A tyrosine on one of the target's helices lies at the heart of the binding site, among small and aliphatic side chains, with arginines, histidines and glutamates around them. The target is a zeta toxin domain-containing protein from Pseudomonadota, possibly a single domain of it, and the binder is a 94-residue helical minibinder. All structures here are computed models, so every effect on binding is a prediction rather than a measurement.

Target sequence: MENIAQVINPDDYLETEFGREFTPERNRQAWALAYARLETELARAAADARLYVVMGVQGAGKSRWVAEHVERLGARAIVFDAALPARRHRQPLLALARHYAVPVIGVFVRASLEQALSRNARRAADKRVPEAALKSVFAMLEPPCESEGFLRVESAGEGDPG

Starting binder: SSPEEFAREAEEFARGERSEEEILAFIRELKEKYGSYDAVIFRLYLPKGQSKRVLRALAKAAEEALEEAKEAGDSQEYGFALFAERRLKRRIAQ

A model of the two together, with the target as the first chain:
């Protein structure tokens, strides 16, 4: 198998031998580890590397998009997979990438609230997000735009008949 | 206010001769003006050669950001502030 994109997801740091275990303290550490991993990958990035920031509510299909694209994107790509609903959530990622001169592509995975709730409900219990938290993230959504600092923004999901 | 505007203000201030206390006070002013510790994030990416006064002021600001994020229950902001603090402490030790 050819080399594939490096995928960074803060939730991966919540995995245990007994499944995903969430606490506020573990989540805080997971984000710190994700930022440290991102800096490591940006610092070693090839001159033509790109950072793909894959955004959307829980249940929108971000992990599916990532799984379908890591091979095509190739080993020089870095993927950051997290909800990141508003501009303020994206700023640290964009600032870090800018420091290392790595252009950033936004991938906004669209879903209706109904689709996201339905898909989340079908997740394994240890990965399921409480509906109130999902609704809160959905209410915060600000579609990404180039003015935030993205080289370009791509959409996936409902907006593409695919 | 935009990240670019915030970064410009911090960069201009840092070029002057400033004490650690003055730099920390400036960072707090930016936090009040823009509602976040973006100035701490910006300082991580300044050119090499910053004085230990600048780095210590940034580290204190990162500590304040950690406490604020913890009180607010903001795991993402806490994680970034922790990452920033660790980087600043490493640079101070050099």
């Amino acid at each position: 198998m050819e080399n594939i994109a490096q995928v960074i997801n803060p939730d991966d740091y919540l995995e245990t031998e007994f499944g995903r275990e969430f606490t506020p303290e573990r989540n805080r550490q997971a984000w710190a580890l994700a930022y440290a991993r991102l800096e490591t990958e940006l610092a070693r990035a090839a001159a033509d590397a790109r950072l793909y920031v894959v955004m959307g509510v829980q249940g929108a299909g971000k992990s599916r998009w990532v799984a379908e694209h890591v091979e095509r994107l190739g080993a020089r790509a870095i993927v950051f997979d997290a909800a990141l609903p508003a501009r303020r959530h994206r700023q640290p990622l964009l600032a870090l990438a800018r420091h290392y001169a790595v252009p950033v592509i936004g991938v906004f995975v669209r879903a209706s609230l109904e689709q996201a709730l339905s898909r989340n409900a079908r997740r394994a219990a240890d990965k399921r997000v409480p509906e109130a938290a999902l609704k809160s993230v959905f209410a915060m959504l600000e579609p990404p735009c180039e003015s935030e600092g993205f080289l370009r923004v791509e959409s996936a999901g409902e907006g593409d008949p695919g | 206010s935009s990240p670019e505007e915030f970064a410009r203000e911090a960069e201009e201030f840092a070029r002057g001769e400033r004490s650690e206390e003055e730099i920390l006070a400036f960072i707090r002013e930016l936090k009040e003006k823009y509602g976040s510790y973006d100035a701490v994030i910006f300082r991580l990416y300044l050119p090499k050669g910053q004085s230990k006064r600048v780095l210590r002021a940034l580290a204190k600001a990162a500590e304040e950001a950690l406490e604020e994020a913890k009180e607010a229950g903001d795991s993402q902001e806490y994680g970034f502030a922790l990452f920033a603090e660790r980087r600043l402490k490493r640079r101070i030790a050099q």

That tyrosine is the target's Tyr35. The binder's fifth helix covers it with Phe80 and Phe83, while binder Arg87 forms a salt bridge with target Glu39. From the third helix, binder Tyr45 rests on target Leu96 and His99. Each round makes one or more swaps in the template, the best binder so far, and is compared with it.

Round 1 swaps Phe42 to Tyr and Lys48 to Pro, and the variant is predicted to bind better. Phe42, on the third helix, has no stable contact, whereas the tyrosine lies against target Gln91 and Ala95. Loop position 48 stays clear of the target, and binder Glu4 loses its salt bridge to target Arg98. The new packing may help, as may a loop stiffened by proline, but the two cannot be separated. Both swaps enter the template.

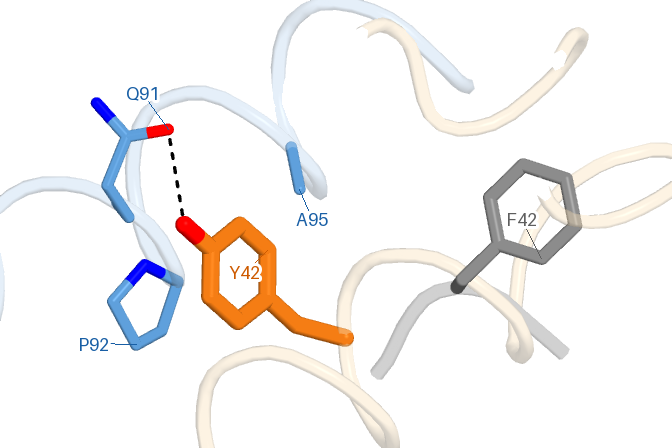
Phe42 to Tyr near target Gln91, Pro92 and Ala95, with the old binder laid onto the new pose, the old side chain gray, the new one orange and target residues blue. In every panel, a dashed line is a polar contact in that particular model; some don't hold up in repeat predictions, and the text doesn't count them.

Round 2 changes Asp38 to Phe, for a predicted gain. The aspartate, also on the third helix, makes no lasting contact, but the ring packs against target Arg88 and Pro92. Binder Tyr42 trades target Ala95 for Pro92, binder Leu46 reaches target Leu96, and binder Glu77 pairs with target Arg88. An uncharged side chain that can lie along the proline and the arginine's carbon chain probably seats this helix better. Phe38 is kept.

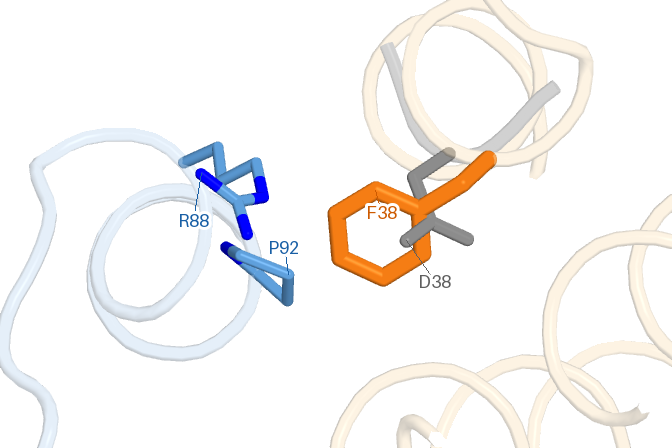
Asp38 to Phe beside target Arg88 and Pro92.

In round 3, Phe38 to Tyr is expected to give a much weaker binder. The tyrosine holds neither of the phenylalanine's contacts. Binder Leu46 also leaves target Ala95 and Leu96, and binder Arg90 loses a salt bridge to target Glu39, although binder Gln76 gains hydrogen bonds to target Tyr35 and the His89 backbone. The added hydroxyl may not fit where the ring sits in this pose. Phe38 stays.

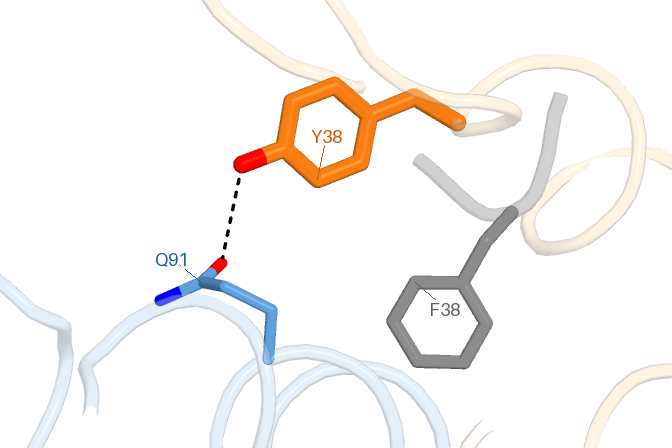
Phe38 to Tyr near target Gln91, with the old binder laid onto the new pose.

Round 4 pairs Arg87 to Lys with Arg90 to Lys, and the predicted loss is large. In the template, both fifth-helix arginines form salt bridges with target Glu39, and binder Arg87 also packs against it and hydrogen-bonds to target His99. Lys87 retains only the salt bridge, and Lys90 has no stable partner. Several third-helix contacts disappear as others form. Since charge is unchanged, the likely cause is the loss of arginine's reach and broad hydrogen-bonding group, at one position or both. The swaps are dropped.

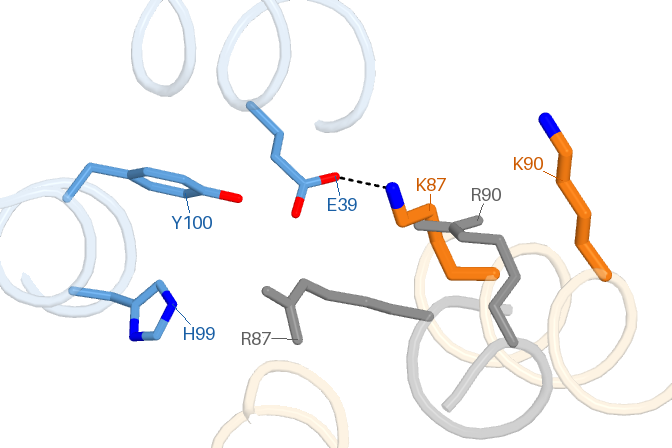
Arg87 to Lys and Arg90 to Lys, with target Glu39, His99 and Tyr100.

With Glu77 to Arg and Arg87 to Asn, the round 5 variant is predicted to bind far worse. It cannot be placed on the target with confidence, so only the old contacts offer clues. Binder Glu77 pairs with target Arg88, which an arginine would probably repel, and asparagine is too short and neutral to replace the salt bridge to target Glu39. Either could contribute, and neither is retained.

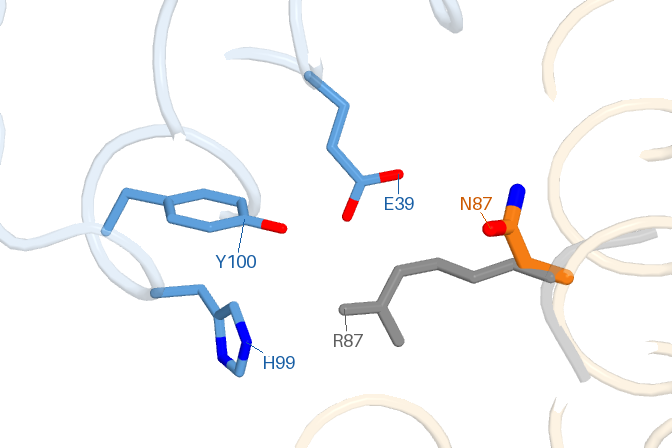
Arg87 to Asn, with the variant laid onto the earlier design's pose near target Glu39, His99 and Tyr100.

Round 6 swaps Arg91 to Leu and brings a predicted loss. Neither side chain, near the end of the binder's fifth helix, touches the target consistently, and binder Gln76 gains the same hydrogen bonds as in round 3. The contacts do not explain the result. The template keeps its arginine.

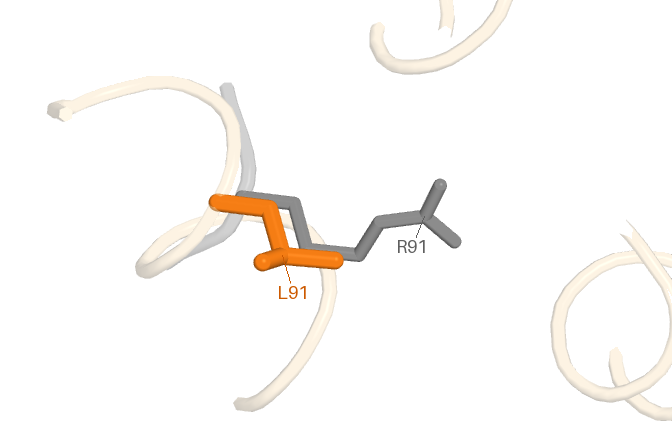
Arg91 to Leu, with no target residue close enough to draw.

Ser36 to Ala, in round 7, is predicted to bind much worse. Position 36 has no stable target contact in either form, yet binder Tyr42 leaves target Pro92 and binder Leu46 leaves target Ala95 and Leu96. The Gln76 hydrogen bonds appear again. Serine often caps the start of a helix, so its hydroxyl may help position the third helix. Ser36 remains.

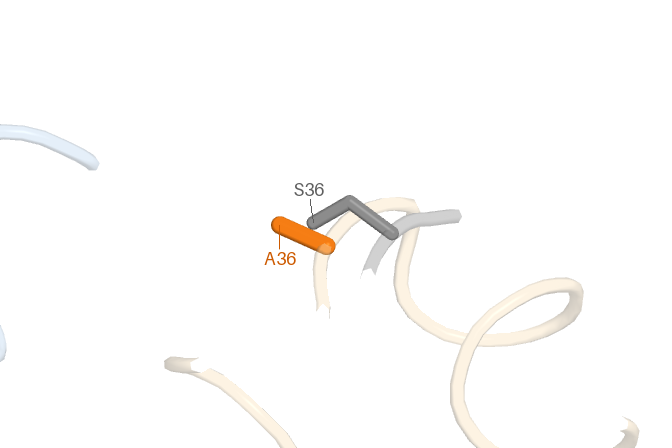
Ser36 to Ala, with no target residue within drawing range.

Round 8 combines Tyr42 to Val with Leu46 to Phe, giving a large predicted loss. Valine still touches target Gln91 but misses Pro92. At loop position 46, phenylalanine meets the same target residues as leucine: Ala95, Leu96 and His99. The bridge from binder Arg90 to target Glu39 breaks, while Gln76 again gains its hydrogen bonds. A smaller side chain at one site and a bulkier one at the other may spoil the fit, though their shares are unknown. The template is unchanged.

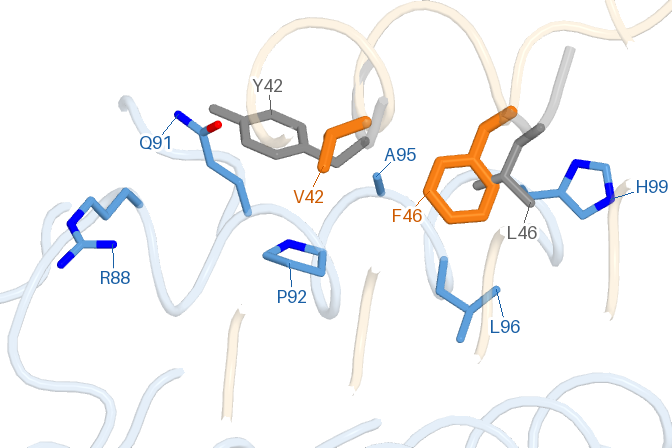
Leu46 to Phe and Tyr42 to Val, with target Arg88, Gln91, Pro92, Ala95, Leu96 and His99.

Round 9 makes Tyr45 to Glu and Leu46 to Met, and the variant is expected to be a far weaker binder. Tyr45, which by now only grazes target Leu96, gives way to a glutamate with no stable contact. Methionine keeps target His99 but loses Ala95 and Leu96, and binder Phe38 slips off target Arg88. New contacts from binder Tyr42 and Gln76 do not make up the difference. Thinner cover of this nonpolar patch, with a charge placed nearby, is a plausible cause. Both swaps are discarded.

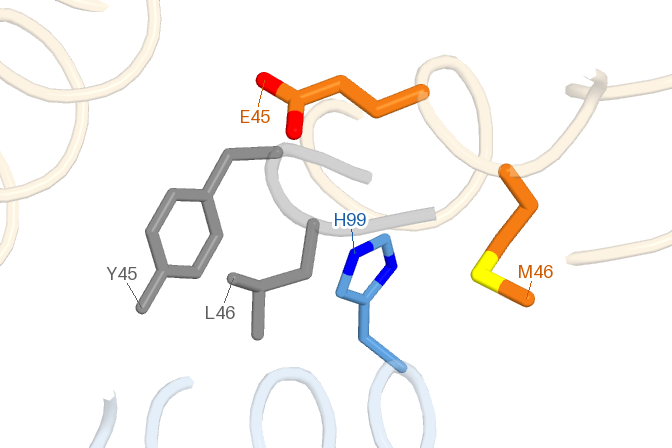
Leu46 to Met and Tyr45 to Glu near target His99, with the old binder laid onto the new pose.

In round 10, Arg53 to Glu and Lys60 to Glu yield a large predicted gain. Both sit on the fourth helix, without stable target contacts before or after, but the pose shifts. On the binder's first helix, Pro3 now packs against target Arg87 and Gln91, and Glu4 forms a salt bridge with target Arg87. Binder Phe38 leaves target Pro92, and binder Tyr42 leaves both Gln91 and Pro92. A more negative binder may suit this arginine-rich site, or the swaps may alter how its helices settle. Neither is tested alone, and both join the template.

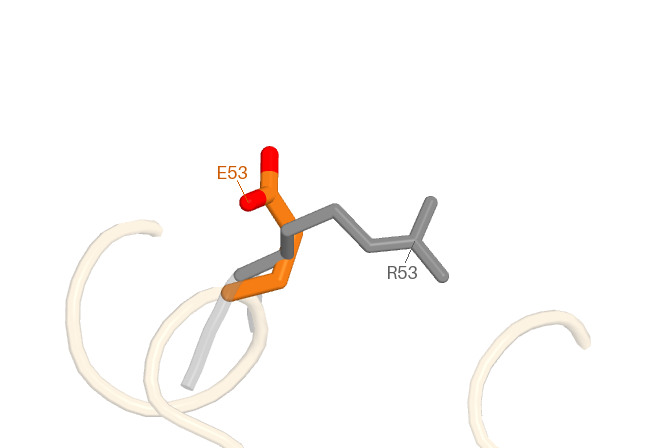
Arg53 to Glu, with no target residue near enough to show.

Round 11 swaps Phe6 to Trp and Arg86 to Asn, with little predicted change. On the first helix, tryptophan packs against target Gln91, which phenylalanine only brushes. On the fifth, asparagine gives up the arginine's hydrogen bond to target Gln29. The effects may cancel or may both be minor, and the template stands.

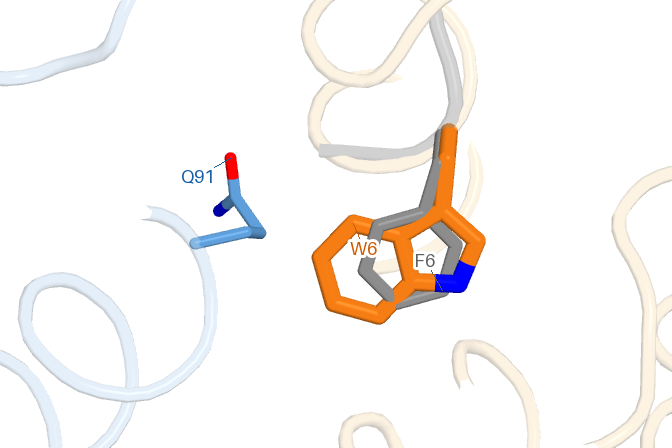
Phe6 to Trp beside target Gln91.

Gly16 to Glu, in round 12, is predicted to bind about as well as the template. This loop position has no stable target contact with either residue, and extra negative charge evidently does not help everywhere. The swap is not adopted.

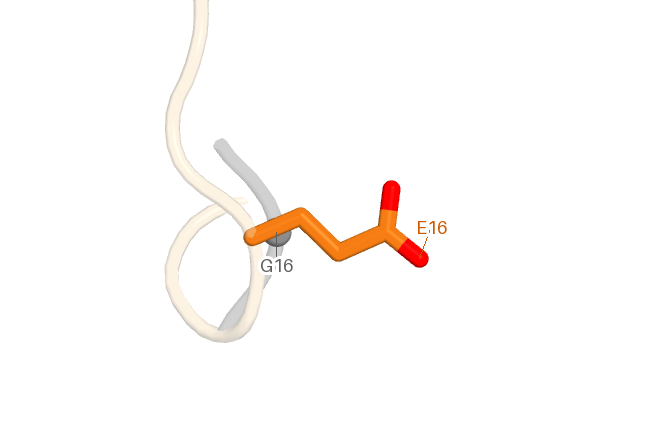
Gly16 to Glu, with no target residue close enough to draw.

Round 13 joins Pro3 to Thr with Glu77 to Asp, leaving predicted binding essentially unchanged. Threonine keeps the proline's contacts with target Arg87 and Gln91 but not Arg88. Aspartate preserves the salt bridge to target Arg88, which suggests that charge matters more than length at binder position 77. Neither swap is carried forward.

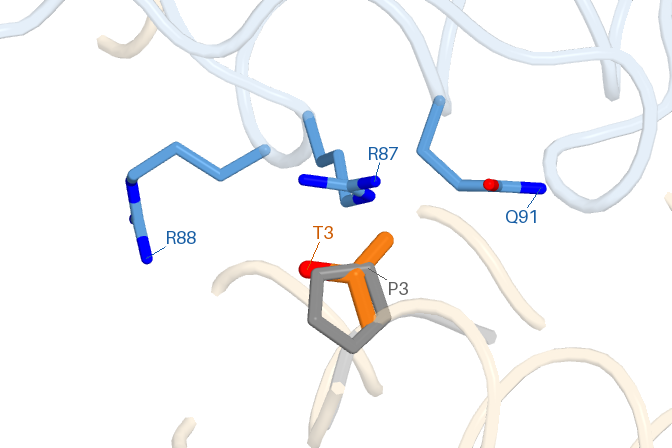
Pro3 to Thr near target Arg87, Arg88 and Gln91.

In round 14, Ile41 to Leu and Leu44 to Phe give neither a predicted gain nor a loss. In the shifted pose, these third-helix positions cover the surface that binder Tyr42 and Leu46 occupied earlier. Either residue at 41 packs on target Gln91 and Pro92. Either residue at 44 covers target Ala95, Leu96 and His99, with a backbone hydrogen bond to His99. Binder Arg87 adds packing against target Glu39. Similar nonpolar cover seems to serve equally well, and the template is retained.

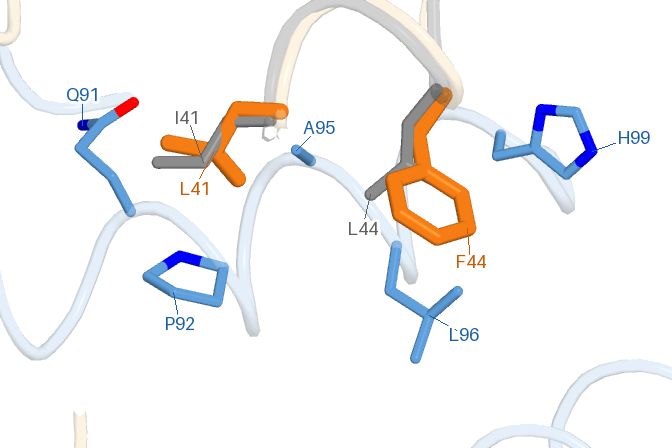
Leu44 to Phe and Ile41 to Leu, with target Gln91, Pro92, Ala95, Leu96 and His99.

Round 15 changes Glu11 to Gln and Phe38 to Gln, and the variant is expected to bind much as before. Gln11, on the first helix, replaces a salt bridge to target Arg98 with packing against it. Phe38 now lies on target Arg88 and Gln91, and glutamine gives up Arg88 but both packs against and hydrogen-bonds to Gln91. In this pose, position 38 apparently need not be aromatic. The template does not change.

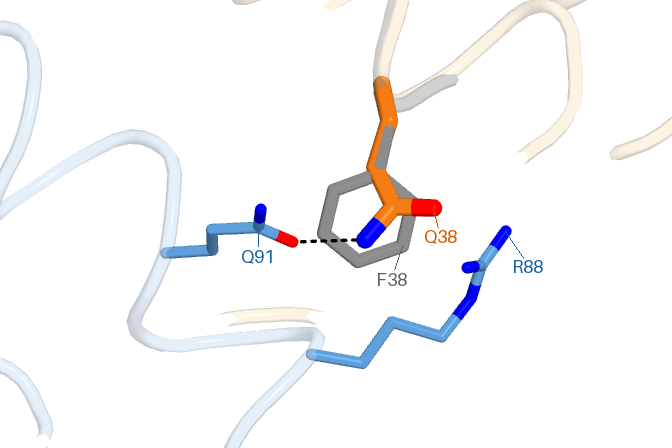
Phe38 to Gln beside target Arg88 and Gln91.

Pro3 to Ala, in round 16, makes no appreciable difference to predicted binding. Like threonine, alanine keeps target Arg87 and Gln91 and loses Arg88, so that contact appears dispensable. Pro3 stays.

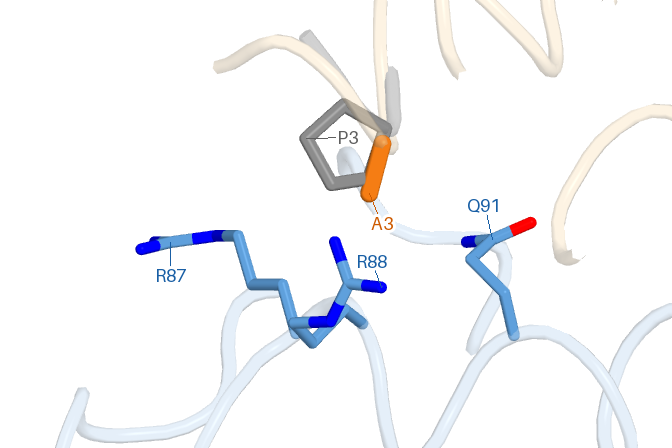
Pro3 to Ala near target Arg87, Arg88 and Gln91.

Round 17 swaps Ala25 to Arg, and predicted binding stays level. Neither residue, on the second helix, makes a stable contact with the target. The swap is left out.

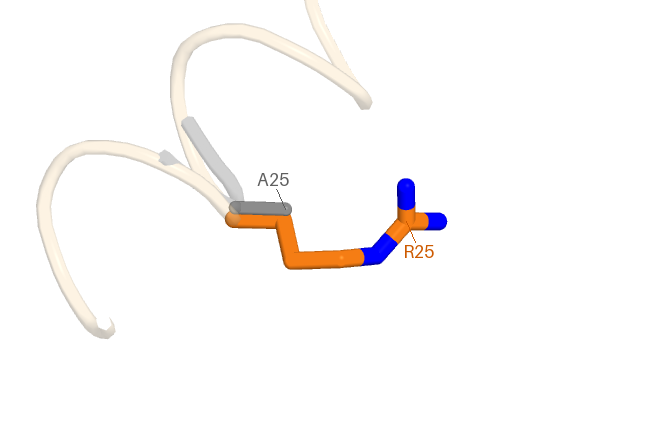
Ala25 to Arg, with no target residue near enough to show.

The best design is the round 10 template, which carries Asp38 to Phe, Phe42 to Tyr, Lys48 to Pro, Arg53 to Glu and Lys60 to Glu. It is predicted to bind far better than the starting binder, and its interface is modeled with confidence.

Final binder: SSPEEFAREAEEFARGERSEEEILAFIRELKEKYGSYFAVIYRLYLPPGQSKEVLRALAEAAEEALEEAKEAGDSQEYGFALFAERRLKRRIAQ

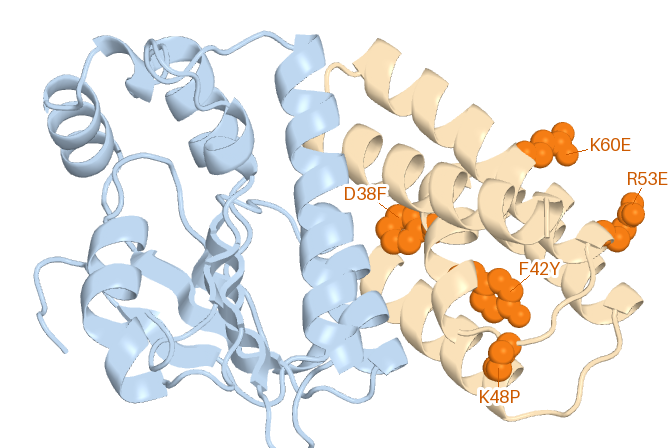
The final complex, with the target pale blue, the binder pale orange and the side chains that differ from the start as orange spheres.

The predictions favor a binder that covers two nonpolar stretches of the target and matches the charges around them. Binder Phe80, Leu82 and Phe83 cover the surface around target Ala32, Tyr35 and Ala36, although no round tests them. The stretch from target Gln91 to His99 takes nonpolar side chains from the third helix: isoleucine or leucine at 41 and leucine or phenylalanine at 44. Binder Tyr37 adds packing on target Arg88 and Pro92, and position 38 accepts phenylalanine or, in the final pose, glutamine.

At the edges, the models favor arginine at binder position 87 facing target Glu39, an acid at 77 facing target Arg88, and Glu4 facing target Arg87. Position 3 tolerates several small side chains. Residues without direct contacts also count, with the predictions favoring Ser36, Arg91 and the Glu53 and Glu60 pair. On the evidence of the earlier pose, they disfavor tyrosine at 38, lysines replacing the arginines at 87 and 90, the paired removal of the salt bridges at 77 and 87, and changes that thin the packing on target Pro92, Ala95 and Leu96. Added hydrogen bonds from binder Gln76 recur in variants predicted to be weaker, so a new contact should be weighed against what the rest of the interface gives up.